Editing a minibinder against a YCII-related protein

The target is a YCII-related domain-containing protein from the Terrabacteria group.

Target sequence: MRYAMMICVDESEAGTTTESSDDNGMQEIYAWFEKWAGAGKIADGGAELQSVSTARTVRGAGADRSVTDGPFIETKEAVAGFVILEAESLDEALEVASTWPGLSYPSVAVEVRPTVDHSGDMG

Starting binder, 68 residues: SPSVLSEELREAIRRMLKLLGVEDVEPAYEVVEKKFKKHRKEGGAPLGRAFSDFITLFSRIKEYKRQQ

All structures and binding outcomes here come from computed predictions, and none is measured.

The starting binder is our first template, and step 1 applies p.Met16Leu + p.Leu47Lys. Met16, on binder helix 1, touches target Glu34 and Ala37, while Leu47, on helix 3, meets target Gly25, Ile29 and Tyr105. So edited, the binder is predicted to bind far less strongly, and the template stays. No reliable binding arrangement emerges. Lysine's charge may suit this largely nonpolar patch poorly, though the pair cannot isolate the cause.

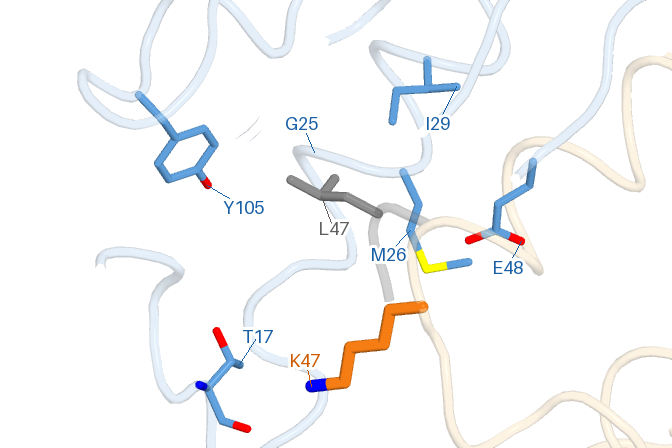
The p.Leu47Lys edit is overlaid on the template's pose, old side chain gray and new orange, with target Thr17, Gly25, Met26, Ile29, Glu48 and Tyr105 in blue. Each close-up shows one of several predicted models, with close polar atoms joined by dashes; the discussion ignores those that don't recur across predictions.

Step 2, p.Ser52Phe, replaces a helix 3 serine that hydrogen-bonds to target Glu48. Against the template, the predicted outcome is a large loss, and the edit is dropped. The binder's placement becomes uncertain. Phenylalanine lacks the hydroxyl and probably crowds the site.

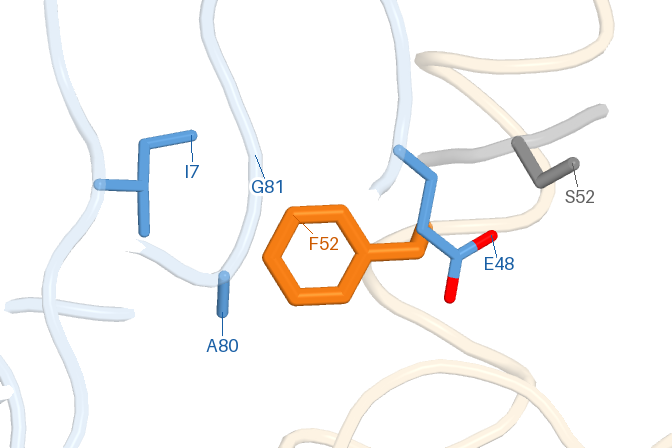
The p.Ser52Phe edit beside target Ile7, Glu48, Ala80 and Gly81.

Step 3 is p.Phe58Asp, where a helix 3 ring rests on target Ala37, Ile42, Ala43 and Asp44. The edit sharply reduces predicted binding and is discarded. The complex cannot be modelled with confidence. Aspartate likely sacrifices broad packing while bringing a negative charge near target Asp44.

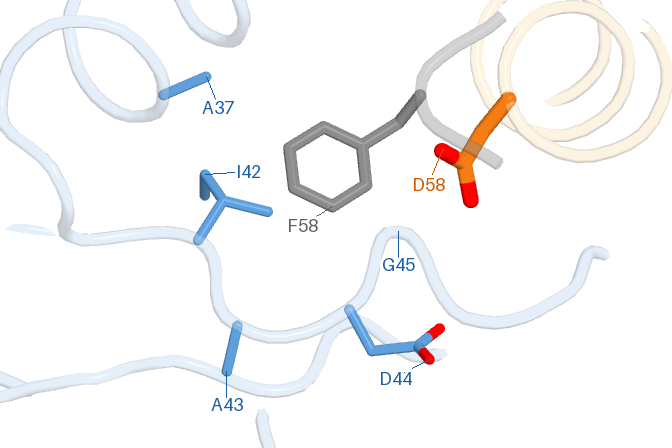
The p.Phe58Asp edit beside target Ala37, Ile42, Ala43, Asp44 and Gly45.

Step 4 combines p.Met16Leu + p.Leu19Ile on helix 1. Met16 lies against target Glu34 and Ala37, and Leu19 against target Glu34 and Gly38. The variant is predicted to bind better and becomes the template. Leu16 only grazes target Ala37, and Ile19 leans on target Glu34. These sparser contacts do not explain the gain, and neither edit can take the credit alone.

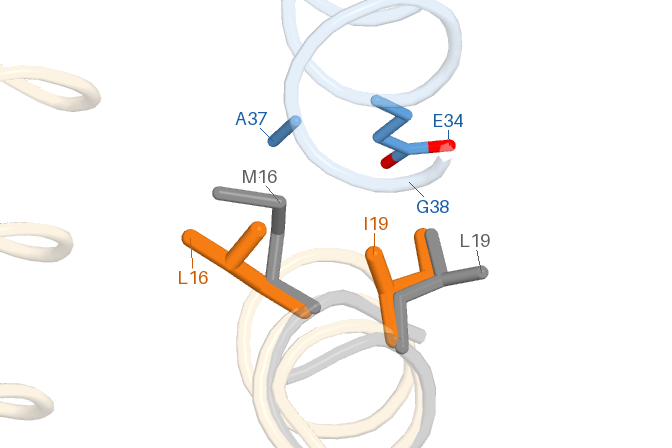
The p.Met16Leu + p.Leu19Ile edits beside target Glu34, Ala37 and Gly38.

Step 5, p.Ala50Pro, changes a helix 3 alanine nestled among target Met26, Ile29 and Tyr30. The prediction is a setback, so alanine stays. Pro50 keeps the first two neighbours but loses target Tyr30, and binder Pro46 gains target Ser51. Proline cannot donate a backbone hydrogen bond and may distort the helix.

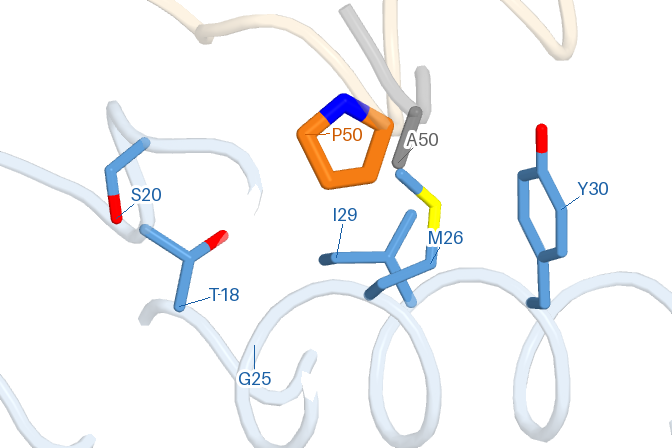
The p.Ala50Pro edit with target residues including Met26, Ile29 and Tyr30.

Step 6 is p.Phe51Glu. This helix 3 phenylalanine occupies a pocket lined by target Ile7, Phe33, Ala47, Glu48, Gly81, Val83 and Trp100. Modelled binding is severely impaired, and the template stands. No convincing complex is found, plausibly because glutamate would bury a charge in a mostly hydrophobic pocket, next to another acid.

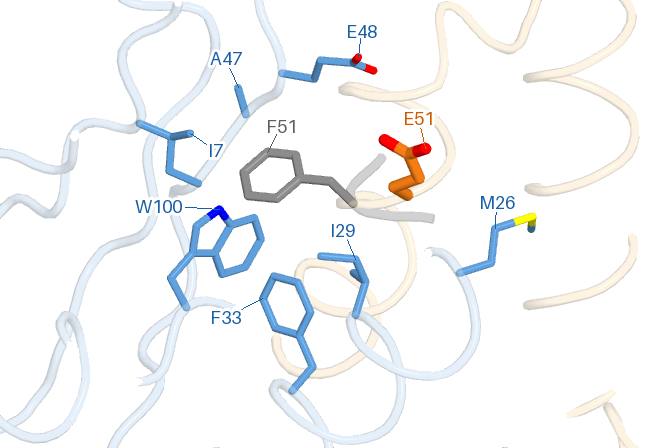
The p.Phe51Glu edit overlaid on the template's pose, with target residues including Ile7, Phe33, Glu48 and Trp100.

Step 7, p.Ile55Pro, alters a helix 3 residue touching target Phe33 and Gly46. With this edit, the binder is expected to hold far less strongly, so isoleucine remains. The variant has no dependable placement. Proline probably disrupts the helix as well as removing isoleucine's packing.

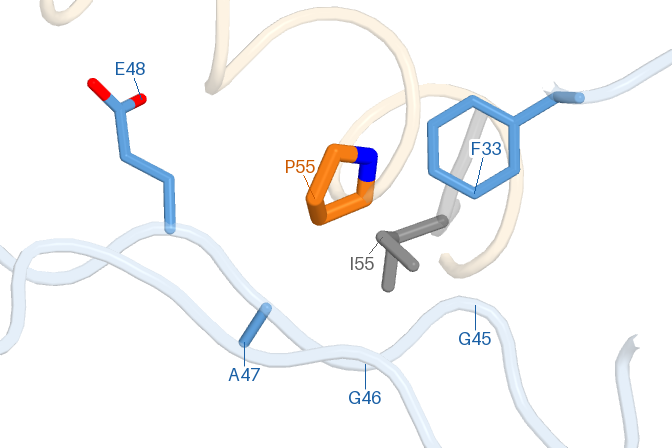
The p.Ile55Pro edit beside target Phe33, Gly45, Gly46, Ala47 and Glu48.

Step 8 is p.Phe54Met, at a helix 3 ring that contacts target Phe33 in the template. The computed outcome is a gain, and this variant becomes the template. Met54 reaches both Tyr30 and Phe33 of the target, and binder Phe58 regains a contact with target Ala37. Flexible yet still hydrophobic, methionine may fit against these aromatic residues more easily than a rigid ring does.

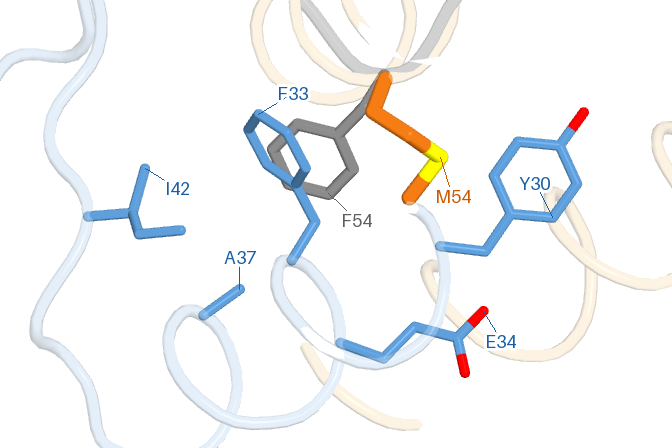
The p.Phe54Met edit beside target Tyr30, Phe33, Glu34, Ala37 and Ile42.

Step 9 makes p.Arg15Asn + p.Leu16Arg on helix 1. Both old residues now rest against target Glu34, with Arg15 forming a salt bridge. The pair greatly reduces predicted binding and is set aside. Asn15 hydrogen-bonds to target Glu34, while Arg16 merely skims target Ala37, Ile42 and Asp44. Binder Ile19 loses target Glu34, although binder Lys41 gains a salt bridge to target Glu48 and binder Lys62 meets target Asp44. A looser hold around Glu34 may outweigh those additions.

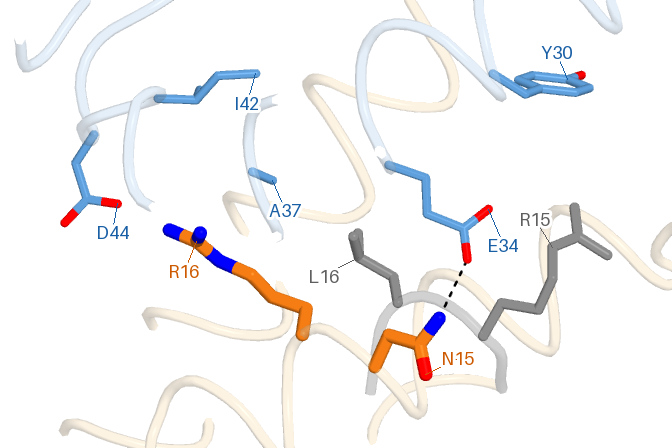
The p.Arg15Asn + p.Leu16Arg edits beside target Tyr30, Glu34, Ala37, Ile42 and Asp44.

Step 10 is p.Leu9Gly + p.Leu47Val. Leu9, on helix 1, brushes target Tyr30, and Leu47 covers target Gly25, Met26 and Ile29. The variant is predicted to bind much worse and is not kept. Gly9 remains at the fringe of target Tyr30, while Val47 loses target Met26. Glycine may loosen helix 1 and valine may be too short, but their effects cannot be separated.

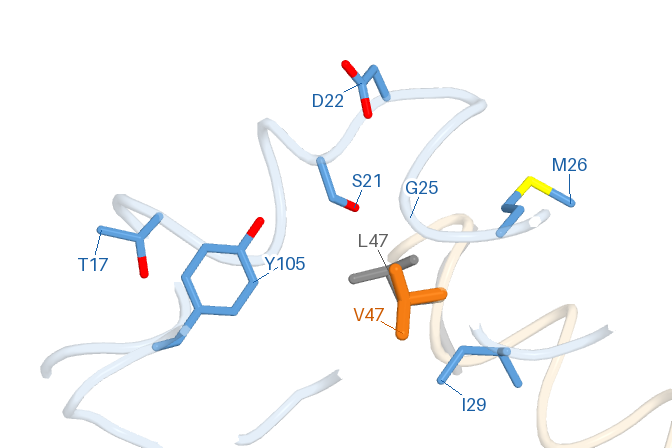
The p.Leu47Val edit with target residues including Gly25, Met26, Ile29 and Tyr105.

Step 11 joins p.Ala50Pro + p.Phe51Glu. Ala50 sits against target Met26, Ile29 and Tyr30, and Phe51 fills the pocket containing target Ile7, Phe33 and Trp100. The prediction amounts to a major setback, leaving the template as it is. No trustworthy arrangement appears. Each edit was unfavorable alone, and together they probably combine a strained helix with a buried charge.

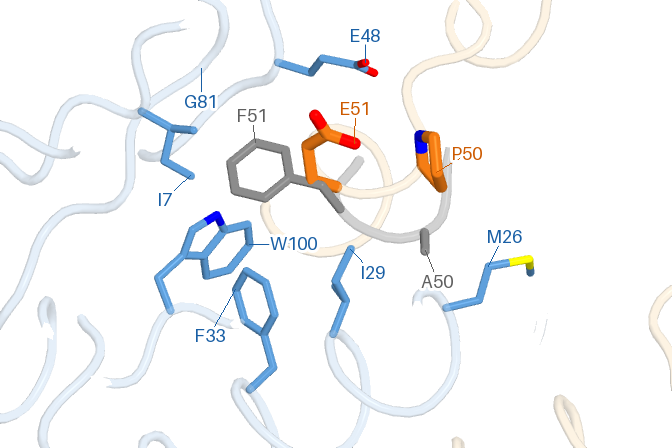
The p.Ala50Pro + p.Phe51Glu edits overlaid on the template's pose, with target residues including Met26, Ile29, Phe33 and Trp100.

Step 12 applies p.Arg49His + p.Phe58Arg to helix 3. Arg49 just reaches target Glu48, and Phe58 spans target Ala37, Ile42, Ala43 and Asp44. Predicted binding is heavily impaired, and both edits are dropped. The structure is too uncertain to show contacts. Losing the ring is a plausible cause, as in step 3, though His49 may contribute.

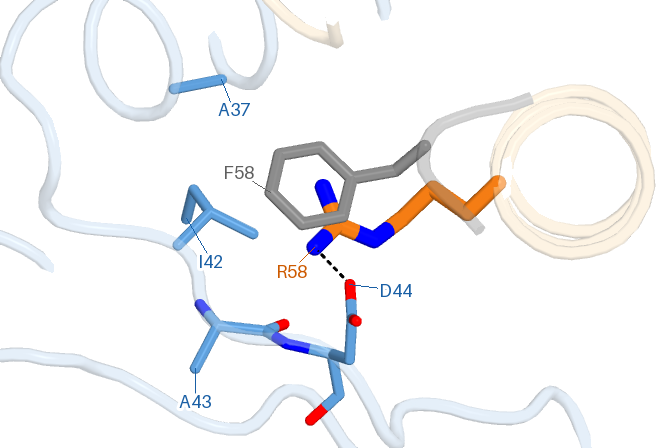
The p.Phe58Arg edit beside target Ala37, Ile42, Ala43 and Asp44.

Step 13 is p.Glu8Asp + p.Ala12His on helix 1, where Glu8 grazes target Tyr30 and Ala12 sits against it. The edited binder is expected to bind about as strongly, and the template is retained. Asp8 lightly touches target Gln27. His12 hydrogen-bonds to target Gln27 and Glu34 while contacting Tyr30, and binder Lys41 forms a salt bridge with target Glu48. The added polar bonds may only repay the cost of displacing water.

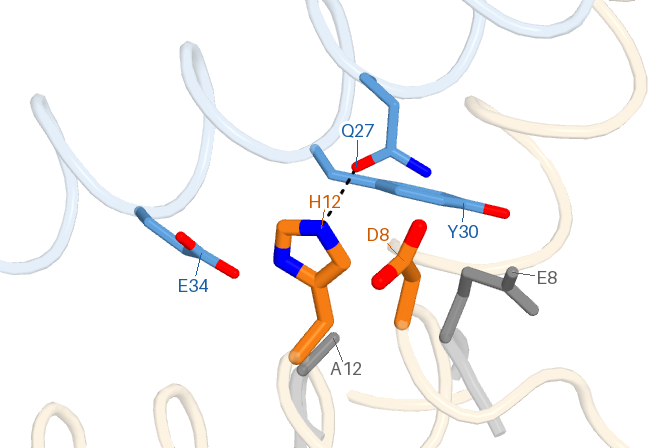
The p.Glu8Asp + p.Ala12His edits beside target Gln27, Tyr30 and Glu34.

Step 14 makes p.Leu47Ile + p.Phe51Ile. Leu47 lies on target Gly25, Met26 and Ile29, and Phe51 sits in its pocket by target Phe33 and Trp100. The variant binds far worse in the prediction and is discarded. Ile47 trades target Met26 for Thr18, and Ile51 retains only target Ile7 and Trp100. An underfilled pocket seems likely, although either edit could contribute.

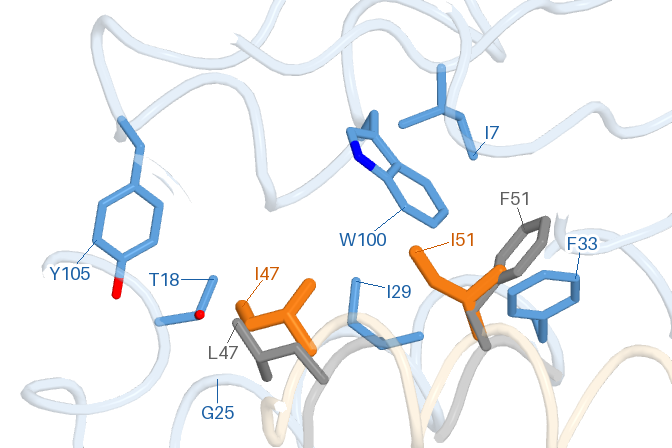
The p.Leu47Ile + p.Phe51Ile edits with target residues including Ile7, Thr18, Ile29, Phe33 and Trp100.

Step 15, p.Leu20Trp, replaces a helix 1 leucine touching target Ala37. The computed result is a setback, so leucine stays. Trp20 hardly engages Ala37. Binder Arg15 and Ile19 lose their packing against target Glu34, and binder Ile55 loses target Phe33, while binder Lys41 and Lys62 pick up target Glu48 and Asp44, respectively. The bulky ring may shift how the binder sits.

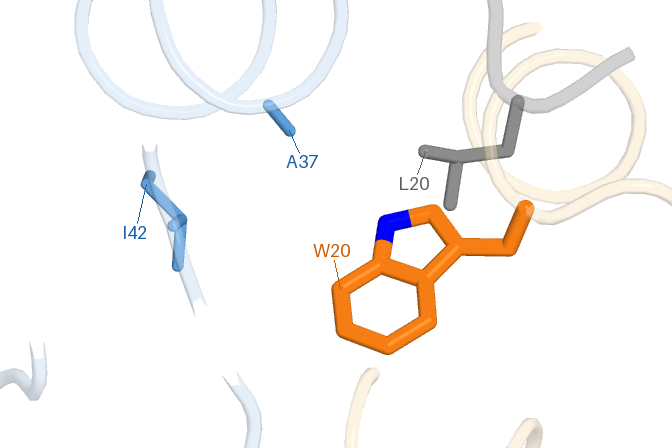
The p.Leu20Trp edit beside target Ala37 and Ile42.

Step 16 is p.Arg15Lys, at the arginine that lies along target Glu34 and forms a salt bridge with it. Modelled binding is impaired, and arginine is kept. Lys15 preserves both interactions, so the local contacts do not explain the loss. Binder Phe58 does lose target Ala37, suggesting that arginine's reach and broader charged group help position the binder.

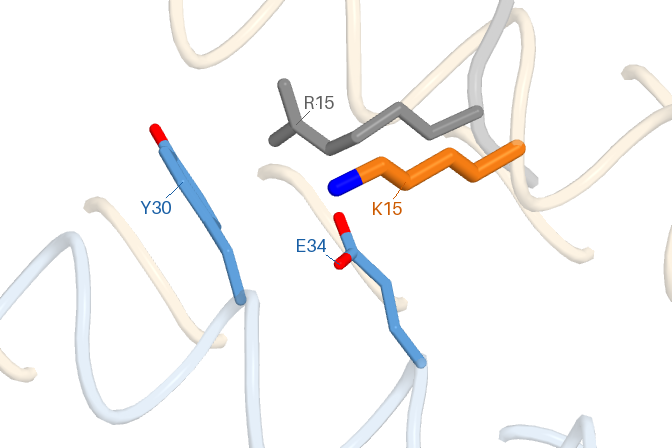
The p.Arg15Lys edit beside target Tyr30 and Glu34.

Step 17, p.Phe51Leu, changes the ring enclosed by target Ile7, Phe33, Ala47, Glu48, Gly81, Val83 and Trp100. With leucine there, the binder is predicted to bind far less strongly, and the template holds. Leu51 reaches only target Ile7, Phe33 and Glu48. Hydrophobicity alone appears insufficient, and the pocket probably needs phenylalanine's size and flat shape.

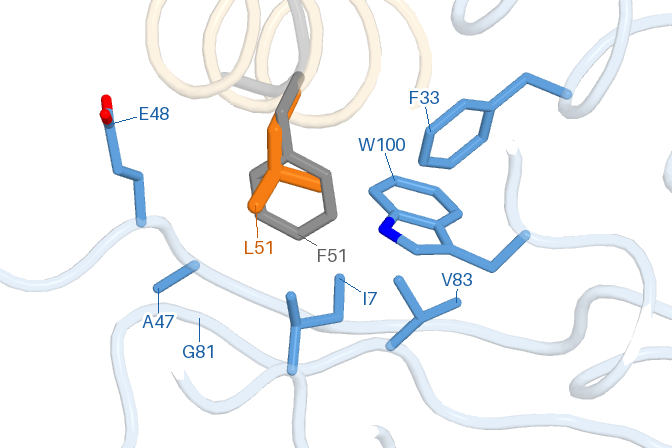
The p.Phe51Leu edit with target residues including Ile7, Phe33, Glu48, Val83 and Trp100.

The best design is the template from step 8, carrying p.Met16Leu + p.Leu19Ile + p.Phe54Met. It is predicted to bind far better than the starting binder, through a confidently modelled interface.

Final sequence: SPSVLSEELREAIRRLLKILGVEDVEPAYEVVEKKFKKHRKEGGAPLGRAFSDMITLFSRIKEYKRQQ

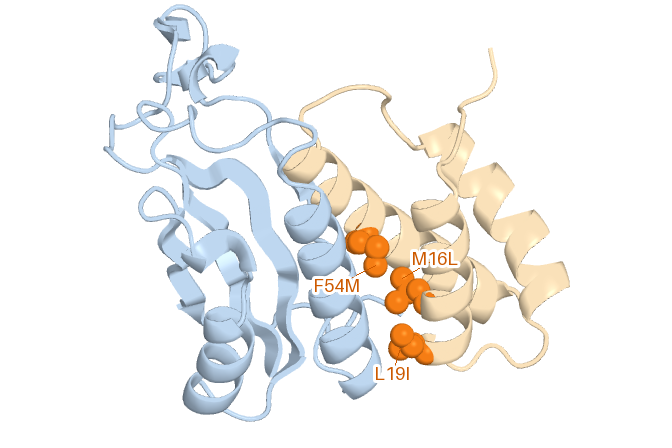
The whole final complex, with the target pale blue, the binder pale orange and side chains that differ from the start as orange spheres.

For this target, the predictions favor an unbroken helix 3 with a closely fitted hydrophobic face. Binder Phe51 fills the pocket around target Ile7, Phe33, Val83 and Trp100, and binder Phe58 covers target Ala37 and Ile42 through Asp44. Methionine is preferred to phenylalanine at binder position 54, against target Tyr30 and Phe33. Binder Leu47, Ala50 and Ile55 complete the face, although position 47 was only edited alongside others. Small polar residues border it, with binder Ser52 beside target Glu48 and binder Ser59 hydrogen-bonded to target Asp44.

On helix 1, the predictions favor Arg15 paired with target Glu34, supported by Leu16 and Ile19 together, and Leu20 against target Ala37. They argue against prolines within helix 3, charged replacements for Phe51 or Phe58, smaller aliphatic side chains at position 51, and bulky rings at positions 20 or 52. Extra polar contacts at the edge do not by themselves promise stronger predicted binding.